# Editing a nanobody against a LuxR family regulator

The target is a LuxR family two-component transcriptional regulator from Alphaproteobacteria.

Target sequence (possibly one domain of the protein): MTTGTTQKSRILIADDHLLVREVVASYLATQRGAVVSGADTLTDALALIAKDGPFDLVMLDLAMPGMNGLGGLSQALAANAPRPVVLFSGQATRAVVFEALELGAAGFIPKNLSARSLLNAVKFVLSGEVFLPSNYFASHTTPVAAGPAGKALSAREVQVLRGVRNGLMNKEIARQLDLSEATVKMYVRAICSKLEVKNRTQAAILAAEVLPDQD

Starting nanobody, numbered sequentially along the chain: QVQLVESGGGSAQPGGSLRLSCAVSGSISSIHSLGWFRQAPGKQRELVARINKYVGEINYADSVKGRFTISRDNGWNTVYLQSNSLKPEDSAVYYCNVKTIDGEVVRIDDYWGQGTQVTVSS

Co-folded model of the target and the binder:
Amino acid sequence: MTTGTTQKSRILIADDHLLVREVVASYLATQRGAVVSGADTLTDALALIAKDGPFDLVMLDLAMPGMNGLGGLSQALAANAPRPVVLFSGQATRAVVFEALELGAAGFIPKNLSARSLLNAVKFVLSGEVFLPSNYFASHTTPVAAGPAGKALSAREVQVLRGVRNGLMNKEIARQLDLSEATVKMYVRAICSKLEVKNRTQAAILAAEVLPDQD
Amino acid sequence: QVQLVESGGGSAQPGGSLRLSCAVSGSISSIHSLGWFRQAPGKQRELVARINKYVGEINYADSVKGRFTISRDNGWNTVYLQSNSLKPEDSAVYYCNVKTIDGEVVRIDDYWGQGTQVTVSS
């Protein structure tokens, strides 16, 4: 019930699956009191953002006509700036999700979440946070018969780590790499997890010792 | 290729001591950390102690703090676990662990010993 409240969240769901769009829209309107708009193509989504936006959140399906991979995400981000755009997809590889974060997405909401989890993810993003599924940080260690195995830092993670080694703040790293500050924070967390260090300071110490000089 | 050779396991009385050693050899990139883990029957493998080379941090499981001491030689070729005031609950297979880090690809790799049995009688 939103009686006496003038600050309803305005959400755009851009997805070509009518049933998914309508069910999610109905759920968000009923449970959160959101005003939800729908589009079934990227072209229509961009038109709605131009006409009625920016929206407090854009939920963007990767498999929608006109998306051209993540090219459509870049367009939606530019159109809805500075407000968030999240990926809303049934299946996305970690590589696709990381690339989306590099482009400035506010995260990735899987379509297979329970209704309650979906609502919580939306609340989290509307509060200004980046949402990623819990399995994003799953352990890479094999419990018993693990041989020498590890997960290398991605090229982007190495770039962020070099910034950390050089004493740059997250905002400065974000500026240099053309990333959001939220994206850099998530990279720092992933780096700390992969390097098995507790915090940014320990990551910097380790990086100073093991990264080759790049002059 | 990294090889780990553990020694020093065996039987002890409650309140007794054992000193575990692990010799690390082979083609080793930079050392990230050296550690000891243990696994009792029916339980998951758990950290006992770890020493981080560059970060400089030493970590102990709560159950062994004040009783166990991890150390290493100057060359980081041997890690030790001095296990004092032993209790029956300390009975387990103890595993040596070496984590290495490659500066080129920035990846941590794990290497494990075969394990050595520590048995503390009741």
């Amino acid at each position: 019930m939103t009686t006496g409240t003038t600050q309803k969240s305005r959400i755009l769901i851009a997805d070509d699956h009518l049933l998914v769009r309508e069910v999610v829209a109905s759920y968000l309107a009923t449970q959160r009191g959101a005003v939800v708009s729908g589009a079934d193509t990227l072209t229509d989504a961009l038109a709605l953002i131009a006409k009625d936006g920016p929206f407090d959140l854009v939920m963007l399906d990767l498999a929608m006509p006109g998306m051209n991979g993540l090219g459509g995400l870049s367009q939606a981000l530019a159109a809805n700036a500075p407000r968030p755009v999240v990926l809303f997809s049934g299946q996305a590889t970690r590589a696709v999700v990381f690339e989306a974060l590099e482009l400035g997405a506010a995260g990735f909401i899987p379509k297979n979440l329970s209704a309650r989890s979906l609502l919580n993810a939306v609340k989290f993003v509307l509060s200004g946070e980046v949402f990623l599924p819990s399995n994003y940080f799953a352990s890479h260690t094999t419990p018993v018969a693990a041989g020498p195995a590890g997960k290398a830092l991605s090229a982007r993670e190495v770039q962020v780590l070099r910034g950390v080694r050089n004493g740059l703040m997250n905002k400065e790293i974000a500026r240099q790499l053309d990333l959001s500050e939220a994206t850099v924070k998530m990279y720092v967390r992933a780096i700390c997890s992969k390097l098995e260090v507790k915090n940014r300071t320990q990551a910097a110490i380790l990086a100073a010792e093991v990264l080759p000089d790049q002059d | 290729q990294v090889q780990l050779v553990e020694s020093g396991g065996g039987s002890a009385q409650p309140g007794g001591s054992l000193r575990l050693s692990c010799a690390v050899s082979g083609s080793i990139s930079s050392i990230h950390s050296l550690g000891w883990f243990r696994q009792a029957p029916g339980k998951q493998r758990e950290l006992v102690a770890r020493i981080n080379k560059y970060v400089g941090e030493i970590n102990y499981a709560d159950s062994v703090k004040g009783r166990f001491t991890i150390s290493r030689d100057n060359g980081w070729n041997t890690v030790y676990l001095q296990s004092n005031s032993l209790k029956p609950e300390d009975s387990a297979v103890y595993y040596c662990n070496v984590k290495t880090i490659d500066g080129e690809v920035v990846r941590i790799d794990d290497y494990w010993g075969q394990g050595t049995q520590v048995t503390v009688s009741s």

All structures and changes in binding described here were computed, not measured.

## 1. Ile108Leu

Ile108, in the nanobody's CDR3 loop, lay against the target's Leu195 and Glu196. Swapping it for leucine left the score about level, so the starting design remained the running best.

Leu108 kept those neighbors and formed a backbone hydrogen bond with target Gly150, while the binder's Asp110 was no longer close to the like-charged Glu196. The two hydrophobic isomers apparently filled the spot equally well.

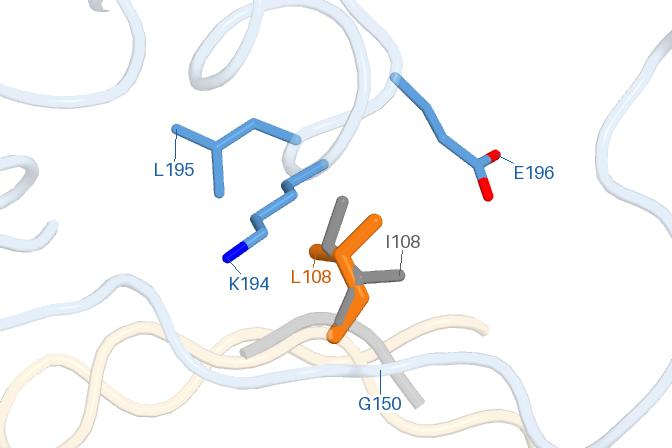
Ile108Leu, with the old side chain in gray, the new one in orange, and target Gly150, Lys194, Leu195 and Glu196 in blue. Each close-up shows one of several predicted models, with close polar atoms joined by dashes; the text counts only contacts that most of the models share.

## 2. Gly103Phe and Ile108Leu

This design paired Ile108Leu, beside target Leu195 and Glu196, with Gly103Phe, at a CDR3 glycine that grazed target Val210, Leu211 and Pro212. It scored below the running best and was dropped.

No reliable binding arrangement emerged. Since the leucine alone had been neutral, the trouble probably came from the rigid phenylalanine ring or from the combination.

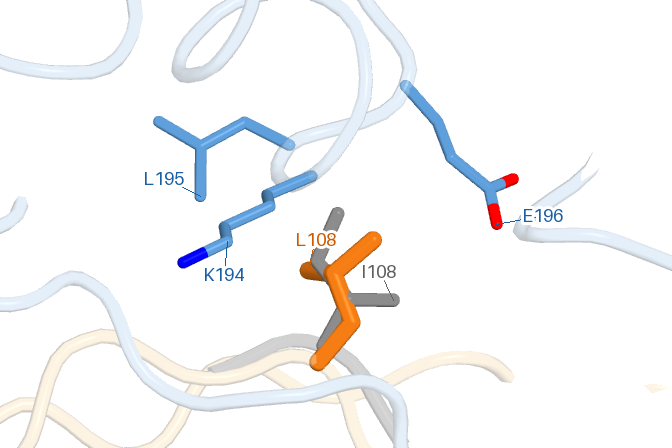
Ile108Leu beside target Lys194, Leu195 and Glu196.

## 3. His32Asn

In CDR1, His32 hydrogen-bonded to the backbone of target Leu195 and leaned on Leu206. The predicted effect of replacing it with asparagine was negative, and histidine stayed.

The variant could not be placed with confidence. Asparagine can also form hydrogen bonds, but it may lack the reach and flat ring needed to do both of histidine's jobs.

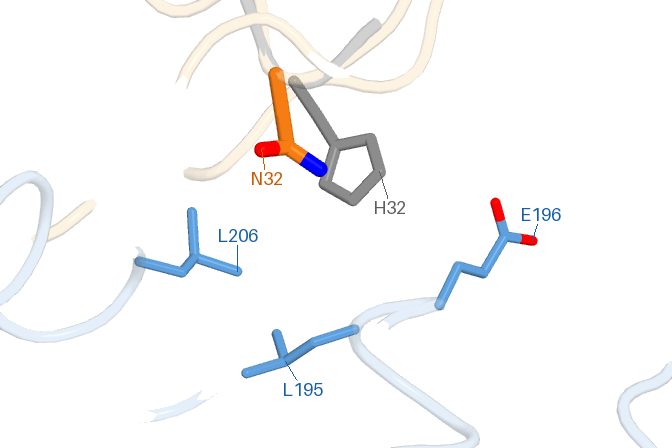
His32Asn with target Leu195, Glu196 and Leu206.

## 4. Tyr54Arg

Tyr54 in CDR2 rested on Leu206 and Glu209 of a target helix. With arginine in its place, the design scored far below the running best and was discarded.

A positive charge near Glu209 might look attractive, but there was no trustworthy structure to show such a pairing. Plausibly, a broad aromatic ring suits this helix surface better than a flexible, charged chain.

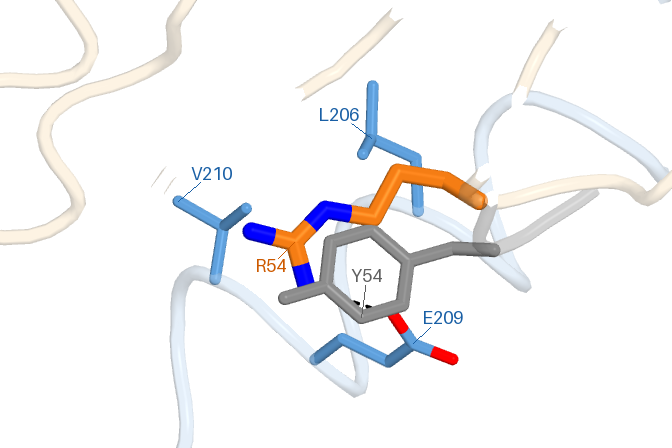
Tyr54Arg near target Leu206, Glu209 and Val210.

## 5. Tyr54Gly and Val106Ala

Tyr54Gly removed the ring that lay on target Leu206 and Glu209. Val106Ala trimmed a CDR3 residue that touched target Leu153 and Val158 and shared a backbone hydrogen bond with Leu153. Together they were expected to reduce affinity greatly, and neither was kept.

The modelled complex was too uncertain to read. Lost packing surface is a reasonable explanation, though the blame cannot be divided between the edits.

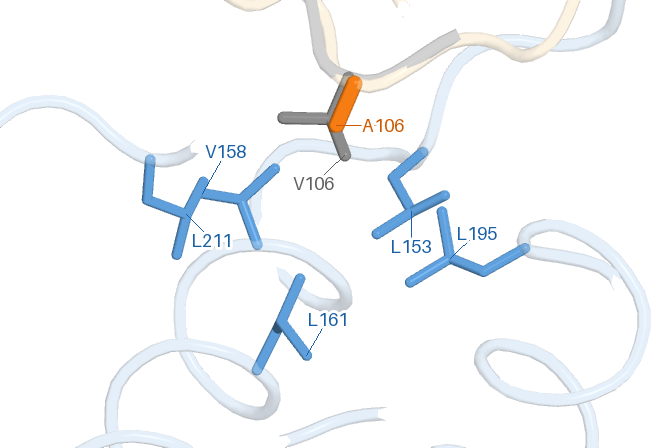
Val106Ala, with the variant laid onto the earlier design's pose, among target Leu153, Val158, Leu161, Leu195 and Leu211.

## 6. Arg107Asp and Asp110Val

Arg107Asp reversed the charge of a CDR3 residue running along target Gly150, Lys151 and Ala152, while Asp110Val removed a negative charge near target Glu196. The predicted effect was strongly negative, leaving the running best unchanged.

No dependable pose was found. Any relief from repulsion at position 110 may have been outweighed by losing arginine's long side chain, but this design did not separate the two effects.

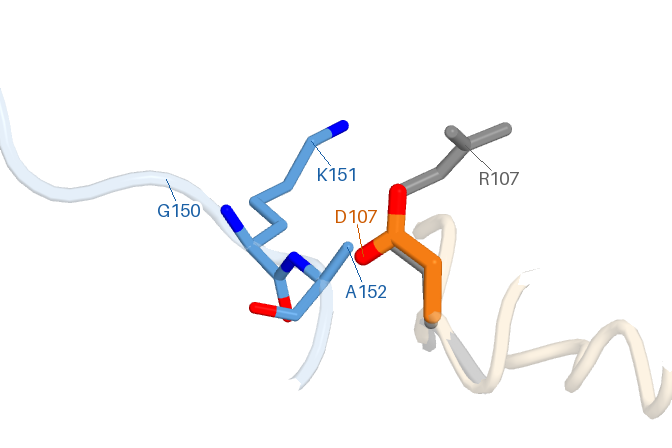
Arg107Asp alongside target Gly150, Lys151 and Ala152.

## 7. Gly103Arg

The binder's Gly103, only lightly in touch with target Val210, Leu211 and Pro212, became arginine. The design scored about the same as the running best and was not adopted.

Arg103 hydrogen-bonded to the backbone of target Glu209 and lay against Val210, and binder Val105 reached target Ala152. Meanwhile, binder Val106 lost target Val158, and binder Ile108 lost target Glu196. The gains and losses may simply have cancelled.

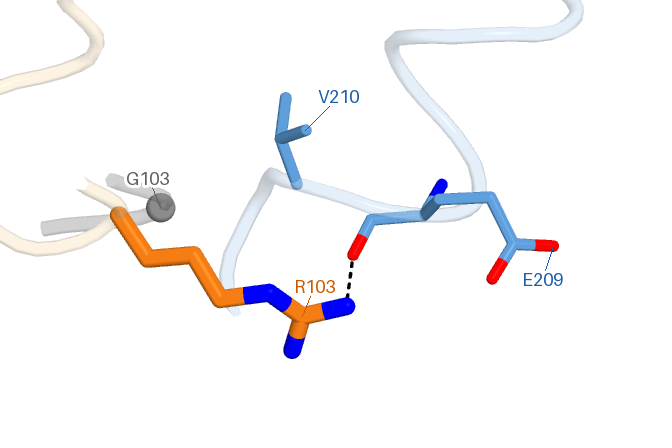
Gly103Arg next to target Glu209 and Val210.

## 8. Ile101Val

Ile101 in CDR3 covered a hydrophobic patch formed by target Leu206 and Val210. Shortening it to valine was expected to leave affinity essentially unchanged, and isoleucine was retained.

Val101 still reached the patch, although contacts from binder Tyr54 to target Leu206 and from binder Ile108 to target Glu196 disappeared. A slightly smaller nonpolar side chain seemed sufficient here.

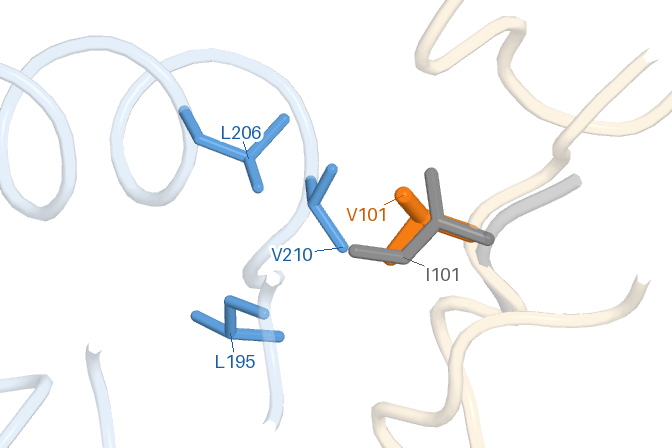
Ile101Val with target Leu195, Leu206 and Val210.

## 9. Asp109Trp

Asp109 in CDR3 touched target Pro148 and hydrogen-bonded to the backbone of Gly150. With tryptophan there, the design scored above the running best and took its place.

The nanobody shifted, and Trp109 settled against target Gly147 and Pro148. Binder Arg107 traded its packing on Gly150 for a hydrogen bond to that residue's backbone and also met Pro148. Binder Ile108 gained a backbone hydrogen bond with target Ala149, though Tyr54 slipped off target Leu206. Glycine and proline offer good surfaces for an aromatic ring, which probably helped seat CDR3 along this stretch.

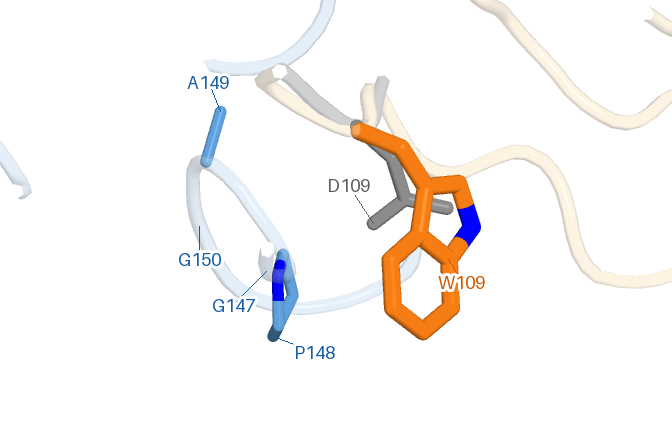
Asp109Trp beside target Gly147, Pro148, Ala149 and Gly150.

## 10. Ile108Thr

With Trp109 carried forward, binder Ile108 sat among target Ala149, Leu195 and Glu196, its backbone bonded to Ala149. Changing it to threonine had a large negative predicted effect, so the edit was rejected.

The variant's placement was unreliable. Threonine is branched like isoleucine but smaller and more polar, and its hydroxyl was likely a poor match for the greasy side chain of Leu195.

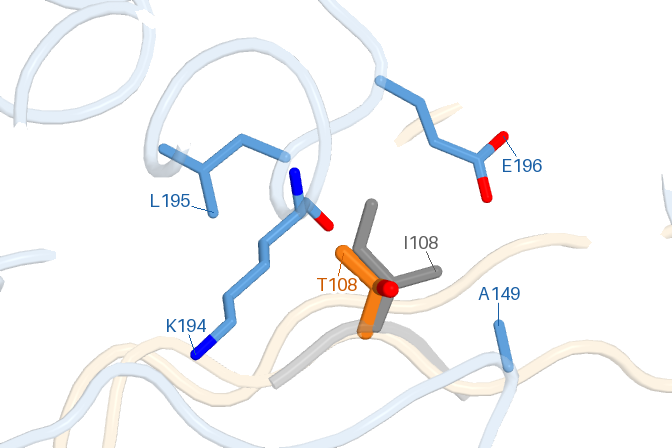
Ile108Thr, with the variant laid onto the earlier design's pose, near target Ala149, Lys194, Leu195 and Glu196.

## 11. Glu104His

Glu104 in CDR3 had no consistent contact with the target. Replacing it with histidine was expected to enhance affinity, and this design became the running best.

His104 itself only brushed target Leu62, Gly69, Leu70 and Val96. However, the pose moved, bringing neighboring Val105 onto target Leu70, Val96 and Glu99. Removing a negative charge may have let the loop approach this largely nonpolar surface and the acidic Glu99. If so, much of the benefit came through the residue next door.

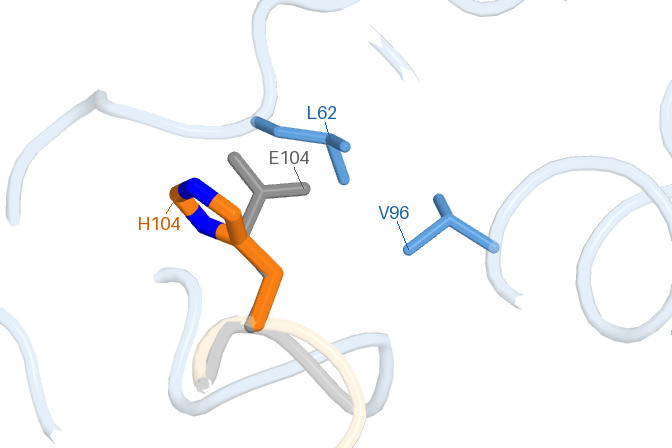
Glu104His, with the old binder laid onto the new pose, near target Leu62 and Val96.

## 12. Val106Trp

Binder Val106 now contacted target Leu153 through both packing and a backbone hydrogen bond. Enlarging it to tryptophan produced a roughly neutral predicted effect, and valine stayed.

Trp106 preserved those interactions and extended to target Leu161, Leu195, Ala207, Val210 and Leu211, while framework Leu4 met target Val144. There was evidently room for a large ring, but the contacts do not explain why filling it brought no gain.

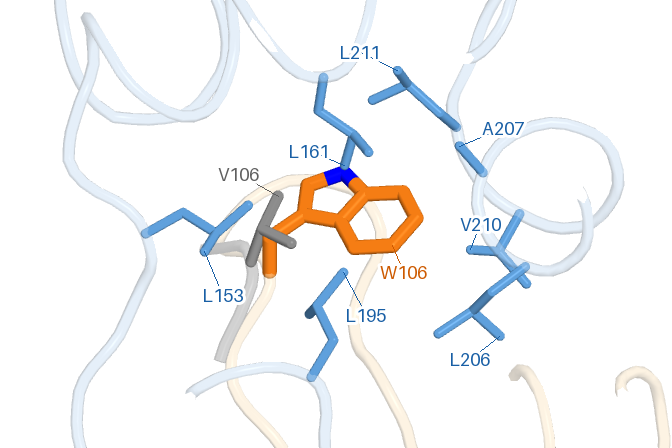
Val106Trp among target Leu153, Leu161, Leu195, Ala207, Val210 and Leu211.

## 13. Arg107Asn

In the running best, binder Arg107 formed a salt bridge with target Glu99, hydrogen-bonded to the Gly150 backbone, and stretched along Pro148, Lys151 and Ala152. An asparagine at this position scored far below it and was set aside.

Asn107 reached only Ala152, touching it and bonding to its backbone. In the shifted pose, binder Tyr54 regained target Leu206, but Val105 left target Leu70, Val96 and Glu99. Arginine's length and charge probably let it link separate parts of the target that a short, neutral amide could not span.

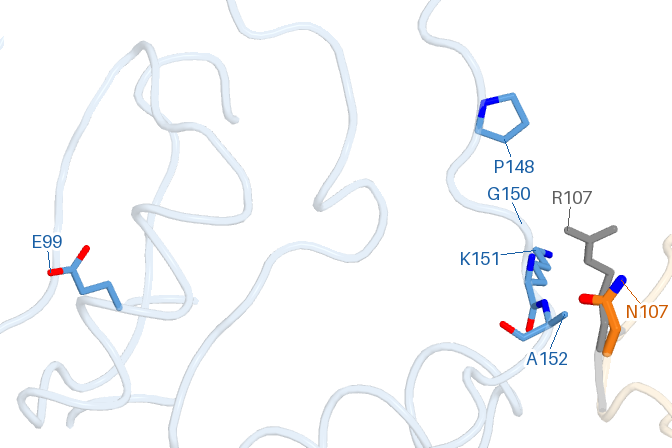
Arg107Asn with target Glu99, Pro148, Gly150, Lys151 and Ala152.

## 14. Trp109Asp

Binder Trp109 by now lay against target Ala95 and Phe98 as well as Gly147 and Pro148. Restoring the original aspartate was expected to reduce affinity sharply, so tryptophan remained.

Asp109 made only glancing contact with target Pro148, Ala149 and Gly150. Binder Val105 again lost its patch, and Asp110 returned to the vicinity of target Glu196. Binder Tyr54 and Arg107 recovered some packing, apparently too little to compensate. The result suggests that the ring, lying between a target helix and strand, also supported the Val105 contacts that arrived with His104.

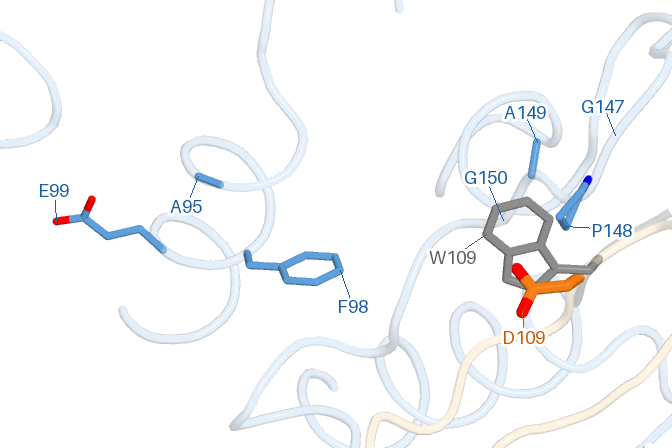
Trp109Asp near target Ala95, Phe98, Glu99 and the stretch from Gly147 to Gly150.

## 15. Ile108Val

Binder Ile108, still touching target Ala149, Leu195 and Glu196, was shortened to valine. The design scored on a par with the running best and did not replace it.

Val108 gave up Glu196 but held the backbone hydrogen bond to Ala149 and the packing against Ala149 and Leu195. Valine and threonine are nearly the same shape, so the contrast with design 10 points to polarity as threonine's likely problem, although that design lacked His104.

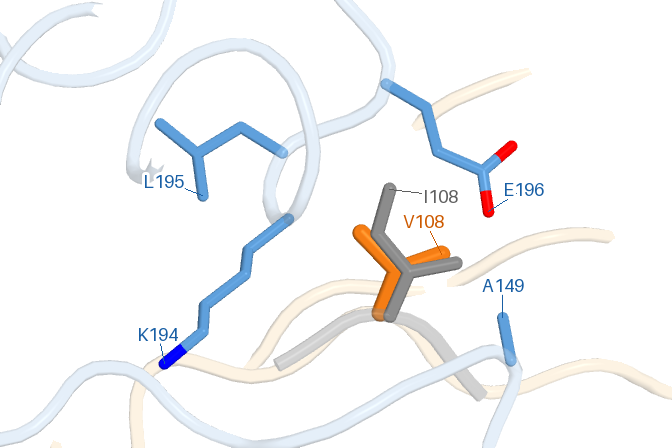
Ile108Val beside target Ala149, Lys194, Leu195 and Glu196.

## 16. Asn59Asp and Ile108Leu

Asn59Asp put a negative charge on a CDR2 residue that had just skimmed target Lys198. It came with Ile108Leu, at the position lying against target Ala149, Leu195 and Glu196. The predicted effect was positive, and both edits entered the running best.

Asp59 formed a salt bridge with Lys198. Leu108 retained the backbone bond to Ala149 and the contacts with Leu195 and Glu196, while binder Asp110 took over the packing against Ala149. The new charge pair is a plausible source of the gain, since Ile108Leu had been neutral in design 1. That was a different background, however, so neither edit can take sole credit.

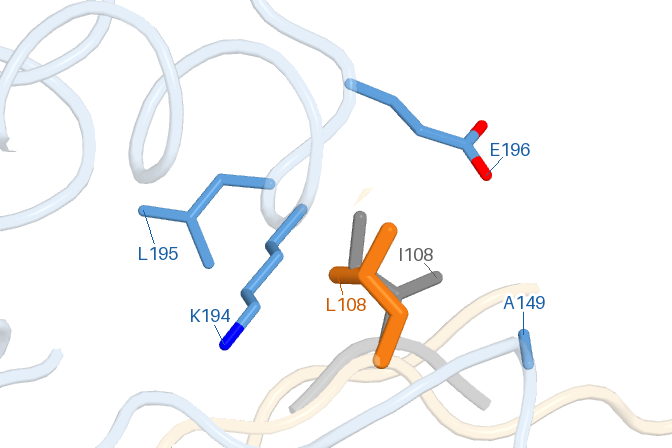
Ile108Leu with target Ala149, Lys194, Leu195 and Glu196.

## 17. Ile101Thr and Tyr111Lys

In CDR3, Ile101Thr added a hydroxyl where isoleucine had covered target Leu206 and Val210, and Tyr111Lys replaced a ring resting on target Val144 and Ala146. The pair scored far below the running best and was not carried forward.

Thr101 scarcely reached its patch, and Lys111 turned to a salt bridge with target Glu102. As the pose changed, the binder's own Asp102 lost its hydrogen bond to target Thr93, and Val105 came away from target Leu70 and Val96. The salt bridge seemingly could not repay the lost packing, though either edit or both could have been responsible.

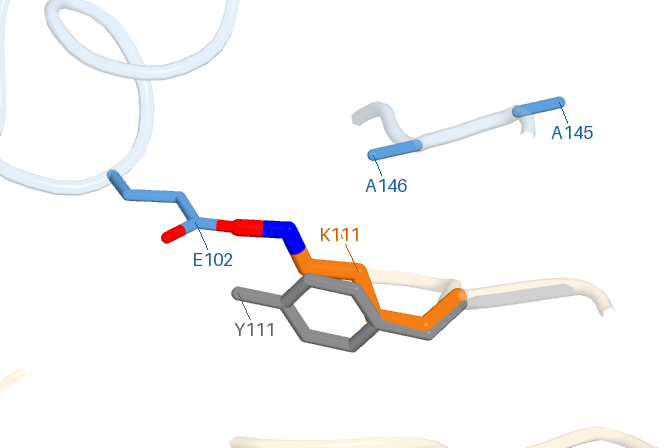
Tyr111Lys, with the old binder laid onto the new pose, near target Glu102, Ala145 and Ala146.

## The resulting nanobody

The best overall was design 16, carrying Asn59Asp, Glu104His, Ile108Leu and Asp109Trp. It scored far above the starting nanobody, and its interface was predicted with confidence.

Final sequence: QVQLVESGGGSAQPGGSLRLSCAVSGSISSIHSLGWFRQAPGKQRELVARINKYVGEIDYADSVKGRFTISRDNGWNTVYLQSNSLKPEDSAVYYCNVKTIDGHVVRLWDYWGQGTQVTVSS

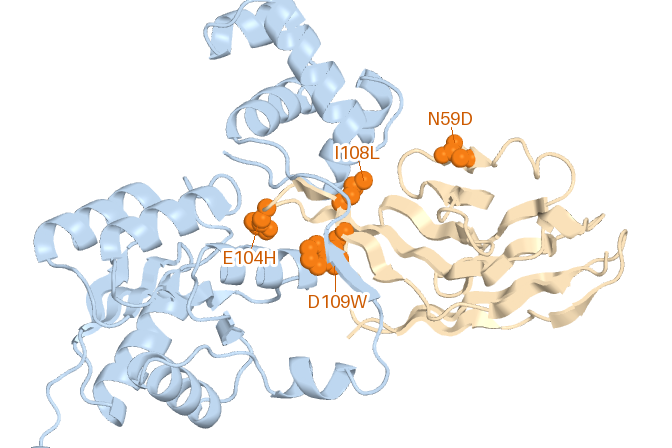
The whole final complex, with the target in pale blue, the binder in pale orange, and side chains that differ from the start as orange spheres.

## What this target wants from a binder

The predictions favored a CDR3 that follows the target's backbone from Ala145 to Leu153. In the final model, binder Val106, Leu108, Asp110 and framework Trp112 made backbone hydrogen bonds along that stretch. Binder position 109 did best with a large aromatic ring between target Phe98 and Pro148, and position 107 with a long, positive arginine reaching target Glu99. Histidine was preferred to glutamate at 104, probably because it let Val105 settle on target Leu70 and Val96.

The favored side chains at binder positions 101 and 108 were nonpolar. Isoleucine or valine served at 101 against target Leu206 and Val210, and isoleucine, leucine or valine served at 108 against target Leu195. Outside CDR3, the predictions supported keeping the rings of His32 and Tyr54 beside target Leu206. The best design also matched the target's charges, with binder Glu57 and Asp59 facing Lys198, and binder Arg50 and Lys99 facing Glu196, although none of those pairings was tested alone.

The single edits most strongly disfavored were arginine at 54, asparagine at 107, threonine at 108 and aspartate at 109, while asparagine at 32 carried a smaller penalty. Extra contact was not enough in itself, as arginine at 103 and tryptophan at 106 touched more of the target without improving predicted binding.